Engineer: The target is the S1 motif domain of Rrp4, an exosome complex component from Methanosarcina mazei. The site spans several strands and adjoining loops, and the binder is a nanobody.

Target: NDVVIGVVIVVTPSNWILDIAAPYDGLLHVSEYPRRVESREMPEILDVGDSVILRVRDVDSSMKIELALR

Starting binder: QLQLVESGGGLVQAGGSMRLSCAASGSISIYRMGWHRQAPGKQRELVAAIGPYSTYYDDSVKGRFTISRDNTKNTVYLQMNSLKVEDTAVYYCARRDFDSGRFAYWGQGTQVTVSS

Folding the sequences together gives this model.
Amino acid sequence: NDVVIGVVIVVTPSNWILDIAAPYDGLLHVSEYPRRVESREMPEILDVGDSVILRVRDVDSSMKIELALR
Amino acid sequence: QLQLVESGGGLVQAGGSMRLSCAASGSISIYRMGWHRQAPGKQRELVAAIGPYSTYYDDSVKGRFTISRDNTKNTVYLQMNSLKVEDTAVYYCARRDFDSGRFAYWGQGTQVTVSS
């Protein structure tokens, strides 16, 4: 629903983890990207320090914020 | 392993100010750090959080509390202004764990008591 600005802080095999102005870190799962992405390709798309505009998809009761590109 | 030690709590009159400190035994620079509080009979709640680039405040403290960090001292602060009796609680410092995404490392807490 909401749109946030995030800065990538960690790249894992399946998620970009982002710093956002929220209680918890943001997670952008690789499947949210519009094409298939291999783990080794992930830093080529978004790497640590990159800023990106994202939509909040869900706020998990386990204190995670799932993000989407659209 | 990581140890967090809060200090600075005590008794303060309503309308007053207080600054809490949280000293970490290791680097905090890339982590989200948070201040939580627990009032008697209530669940622990997040008050403020600070990441490498951003801050967050619960609506109940916004405009009155300021979270900050000094990464060279591995220390997080909570400046609390315009204190209310409702702010009375044990305040805890915590660090999030990247693997779980939860606040996983906690301090012992410091008591803040606001008297009318």

Numbering is sequential along each chain, with no antibody scheme. How do the two meet?

Analyst: All the structures and binding effects here come from computation, not measurement. The target offers hydrophobic strand residues, including V7, I9, V10 and I17, and two acids, D19 and D25, on either side of A21, A22, P23 and Y24. Binder R32 in CDR1 forms salt bridges with both acids. CDR2 lies around target D19, while CDR3 reaches target I9, V10, Y24 and D25.

Engineer: What happens with G51A and F103W?

Analyst: This mutant is predicted to bind worse, so the starting design remains the parent, meaning the best design so far. Binder G51 only grazes target D19, as binder F103 does target P23. Both changes add bulk, perhaps more than fits, but the mutant has no reliable pose to show that.

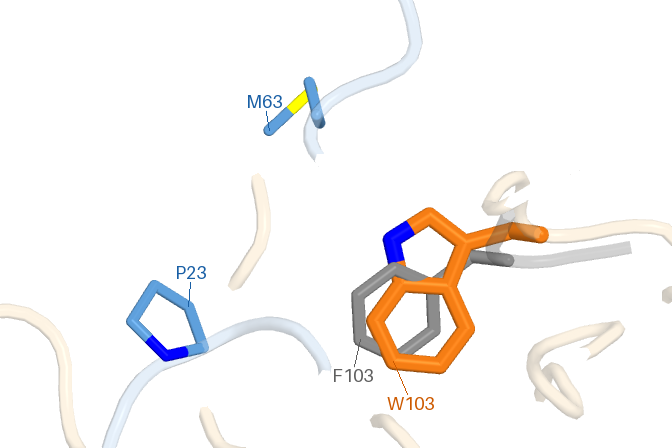
Binder F103W near target P23 and M63, with the old side chain gray, the new one orange and target residues blue. In every panel, a dashed line is a polar contact in that particular model; the text follows the consensus of the predictions, so the two can differ.

Engineer: And R96W in CDR3?

Analyst: Predicted affinity rises, and this becomes the parent. The arginine packs against target Y24, forms a salt bridge with D25 and hydrogen-bonds to the M63 backbone. Tryptophan gives up those polar links and rests against target Y24 and D25. Binder R32 gains packing with target P23 and D25, although some contacts with target D19 and I20 disappear. A broad ring probably covers this loop better than a flexible charged chain.

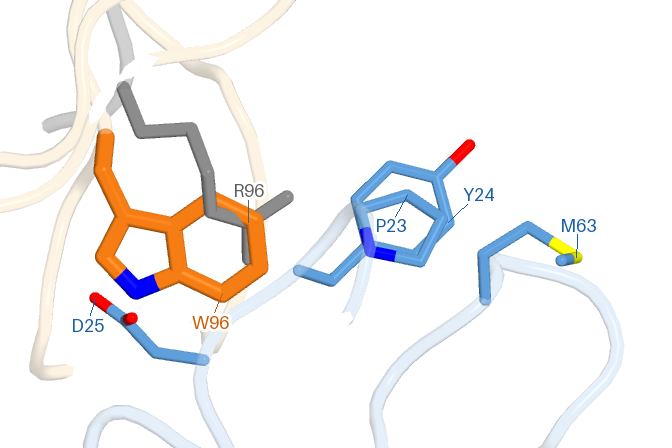
Binder R96W beside target P23, Y24, D25 and M63.

Engineer: What about Y53F, Y56N and S100D together?

Analyst: Predicted binding is about the same, and the parent stays. Without its hydroxyl, binder residue 53 still meets target V7, I9 and D19. Binder N56 keeps contact with target P23, adding A22 and a hydrogen bond to the A21 backbone. Binder residue 100 hardly reaches target K64 either way. The added contacts bring no clear net benefit.

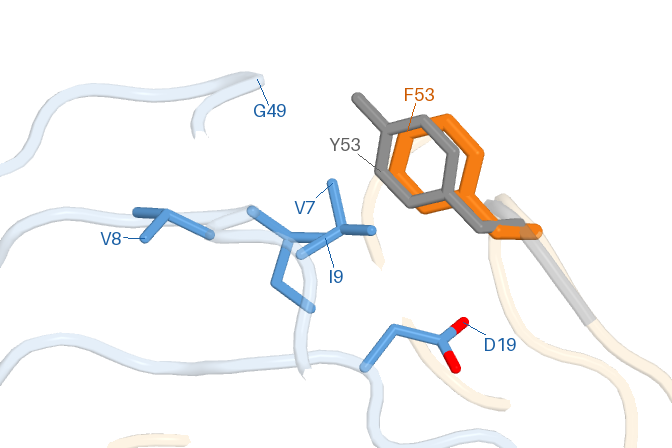
Binder Y53F with target V7, I9 and D19.

Engineer: How do R32K, P52I and Y53F fare?

Analyst: They give a large predicted loss, with no dependable pose. In the parent, R32 bridges target D19 and D25, and P52 sits against target I9. Since Y53F keeps its contacts in the previous mutant, the other two changes are likelier causes, though neither is isolated.

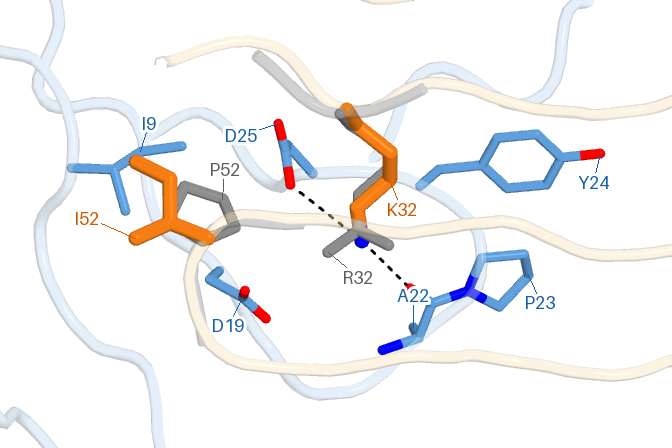
Binder R32K and P52I around target I9, D19 and D25.

Engineer: What do W96D and R102K do?

Analyst: Predicted affinity falls steeply, and the binder cannot be placed with confidence. Aspartate removes the ring covering target Y24 and D25 and may repel the latter. Binder R102 only brushes target S62, so I suspect W96D more.

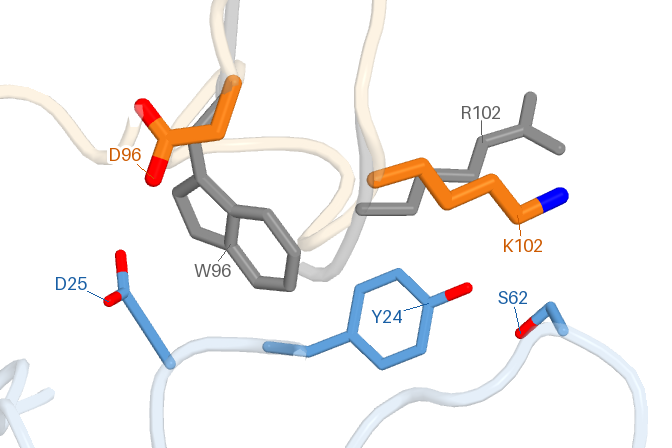
Binder W96D and R102K near target Y24, D25 and S62.

Engineer: Suppose the changes are P52I, W96K and F103W?

Analyst: That mutant is far inferior by the score. In the parent, P52 touches target I9, while W96 and F103 both lean on target Y24. Packing on two parts of the site may be disturbed at once, but the uncertain pose cannot tell us.

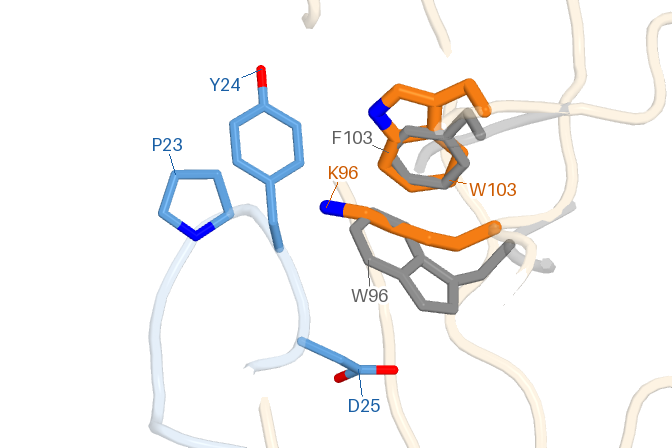
Binder W96K and F103W, overlaid on the parent's pose, by target P23, Y24 and D25.

Engineer: How about Y53H with G101Y?

Analyst: This is a predicted gain, and both changes carry forward. Binder H53 keeps its contact with target V7 and its backbone hydrogen bond to D19, but loses packing on I9 and D19. Binder G101 scarcely reaches the target, whereas tyrosine lies against target I17, L27 and K64. Binder R32 and S54 also regain hydrogen bonds to the target I20 backbone. Covering unused hydrophobic surface plausibly helps, though the two changes are not separated.

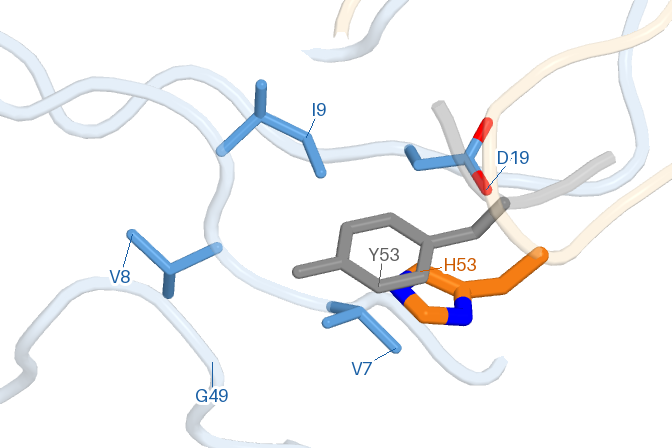
Binder Y53H beside target V7, I9 and D19.

Engineer: And I30M plus P52N?

Analyst: They are expected to reduce affinity sharply, and no convincing pose emerges. Binder I30 is only marginally in contact with target I9, while binder P52 fits against target I9 and D19. Asparagine would replace a rigid, nonpolar ring with a polar group, possibly loosening CDR2.

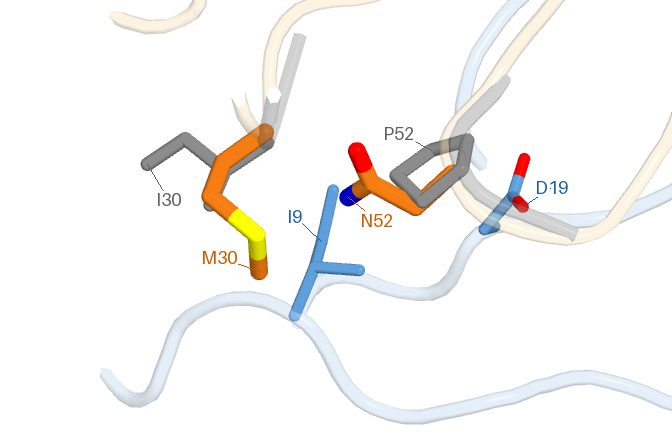
Binder P52N and I30M near target I9 and D19.

Engineer: What does G51R do alone?

Analyst: It is predicted to bind far worse. The glycine just skims target D19, and although arginine might seem a natural partner for that acid, the mutant has no trustworthy pose. Together with the earlier mutant containing G51A, this suggests little room, or a backbone shape that needs glycine.

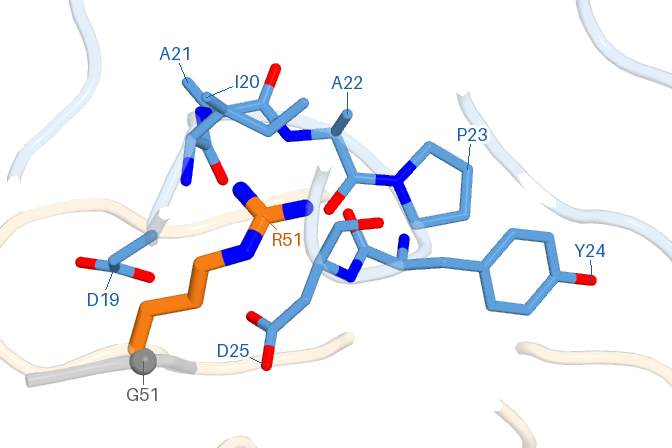
Binder G51R, overlaid on the parent's pose, beside target D19 through D25.

Engineer: And P52K alone?

Analyst: Predicted affinity falls a long way. Lysine still touches target I9, but exchanges proline's packing on target D19 for a backbone hydrogen bond. A hydrogen bond that this parent's W96 makes to target D25 also goes. These modest shifts hardly explain so large an effect; proline may be holding the loop in shape.

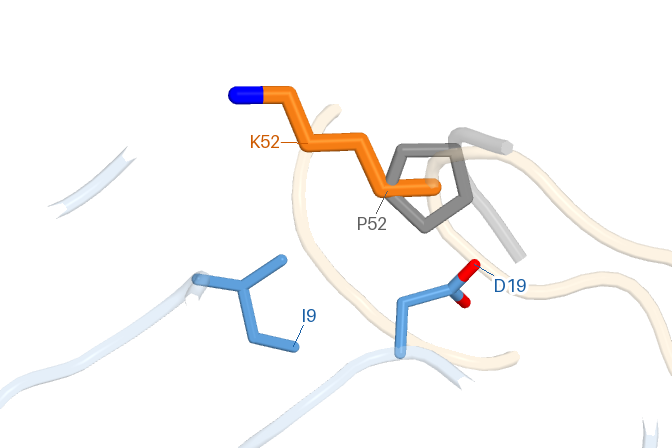
Binder P52K with target I9 and D19.

Engineer: What comes of F103I?

Analyst: A large predicted loss. Phenylalanine rests on target Y24, whereas isoleucine meets target M63 instead. Binder R32 also loses target P23, and binder W96 loses its hydrogen bond to target D25. The flat ring seems to support its neighbours in a way that hydrophobicity alone cannot.

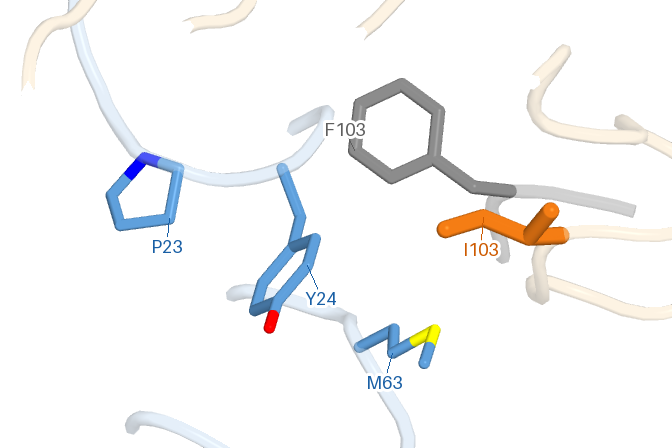
Binder F103I among target P23, Y24 and M63.

Engineer: How does R32Y with F98Y compare?

Analyst: It is much inferior by the score, and the binder sits differently. The salt bridges to target D19 and D25 vanish, and binder Y32 lies against target I53. Binder F98 covers target I9, V10 and I17, but Y98 finds no lasting contact. Losing the charged anchor may let the pose shift.

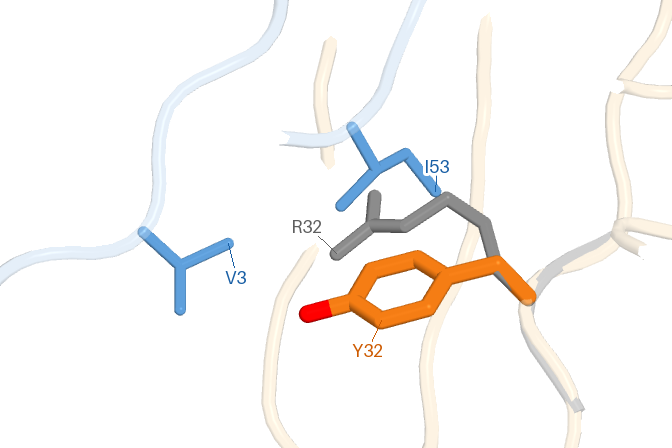
Binder R32Y near target V3 and I53, with the parent overlaid on the mutant's pose.

Engineer: What about R32H and Y101H?

Analyst: The pair is predicted to bind much worse, with no reliable placement. Histidine is shorter than arginine and mostly neutral, so it is unlikely to span target D19 and D25. At binder position 101, it offers less surface to target I17 and L27. Either change could contribute.

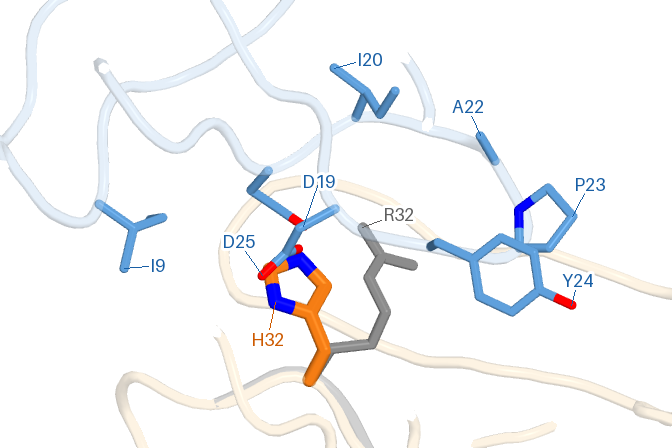
Binder R32H, overlaid on the parent's pose, near target D19, Y24 and D25.

Engineer: And H53Y, S54H and Y101M?

Analyst: These are expected to enhance affinity, and all three enter the parent. Binder Y53 recovers packing on target I9 and D19. Binder H54 gives up serine's hydrogen bonds to the target D19 side chain and I20 backbone, but bonds to the D19 backbone and packs along D19, I20 and A21. Binder M101 keeps target I17, L27 and K64 and adds D25. Broader packing may explain the gain, though no single change can claim it.

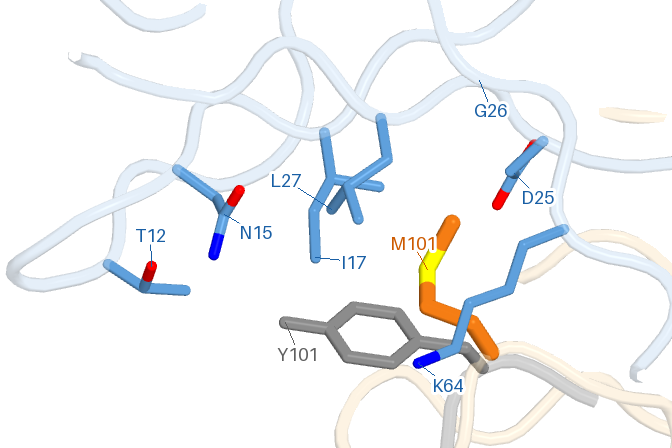
Binder Y101M among target I17, D25, L27 and K64.

Engineer: What follows from Y53H, W96R and F98R?

Analyst: Predicted affinity falls heavily, and the pose is uncertain. H53 and R96 each occur in earlier parents, which casts suspicion on F98R, a charge facing hydrophobic target I9, V10 and I17. Reversing R96W probably costs something too.

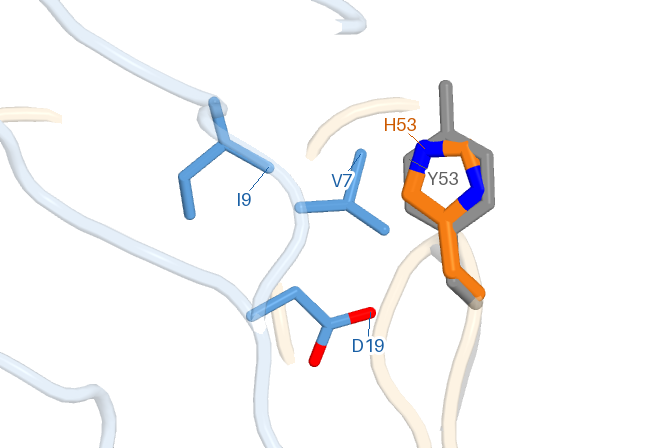
Binder Y53H against target V7, I9 and D19.

Engineer: And R32K, F98S and R102S?

Analyst: This mutant is far inferior by the score. Binder K32 keeps the salt bridge to target D19 but not to D25. Binder S98 hydrogen-bonds to target D25 and abandons I9, V10 and I17, while binder S102 loses only glancing contacts. The new hydrogen bond apparently cannot make up for the lost bridge and hydrophobic cover.

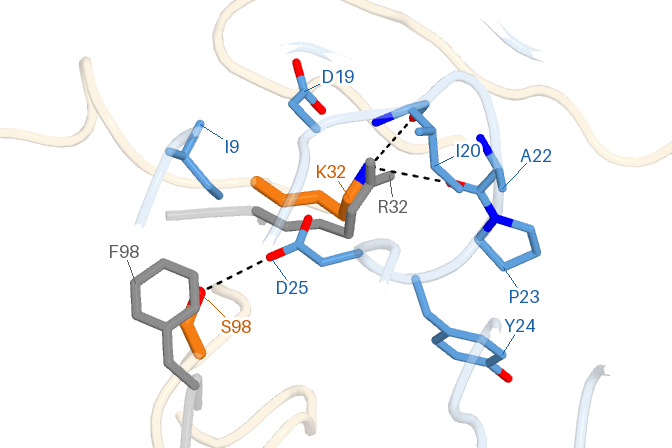
Binder R32K and F98S near target I9, D19 and D25.

Engineer: Which design is best overall?

Analyst: The one carrying S54H, R96W and G101M, with position 53 back to tyrosine. It is predicted to bind far better than the start, and its modelled interface is confident.

Final binder: QLQLVESGGGLVQAGGSMRLSCAASGSISIYRMGWHRQAPGKQRELVAAIGPYHTYYDDSVKGRFTISRDNTKNTVYLQMNSLKVEDTAVYYCARWDFDSMRFAYWGQGTQVTVSS

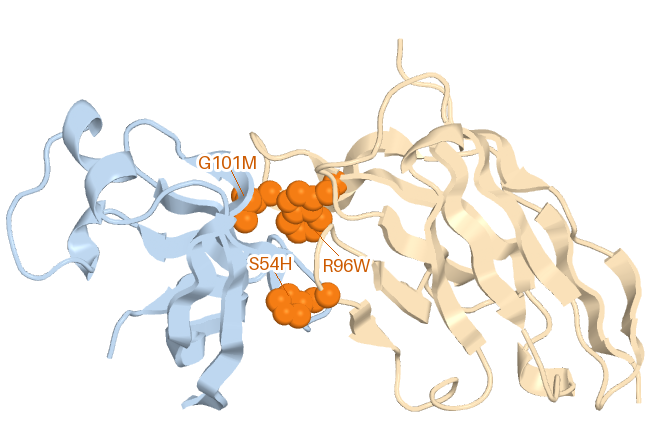
The final complex, with the target pale blue, the binder pale orange and side chains that differ from the start as orange spheres.

Engineer: So what does this target want from a binder?

Analyst: The predictions favor arginine at binder position 32, spanning target D19 and D25, surrounded by close packing. In CDR3, that means W96 and F103 on target Y24, F98 over target I9, V10 and I17, and methionine or tyrosine at 101 reaching target I17 and L27. In CDR2, they favor keeping G51 and P52, with rings at 53 and 54 whose backbones hydrogen-bond to target D19.

They disfavor long basic side chains at binder positions 51 and 52, charge at 96 and isoleucine at 103. Every mutant replacing binder R32 or F98 is also predicted to bind far worse, although those changes always come with others.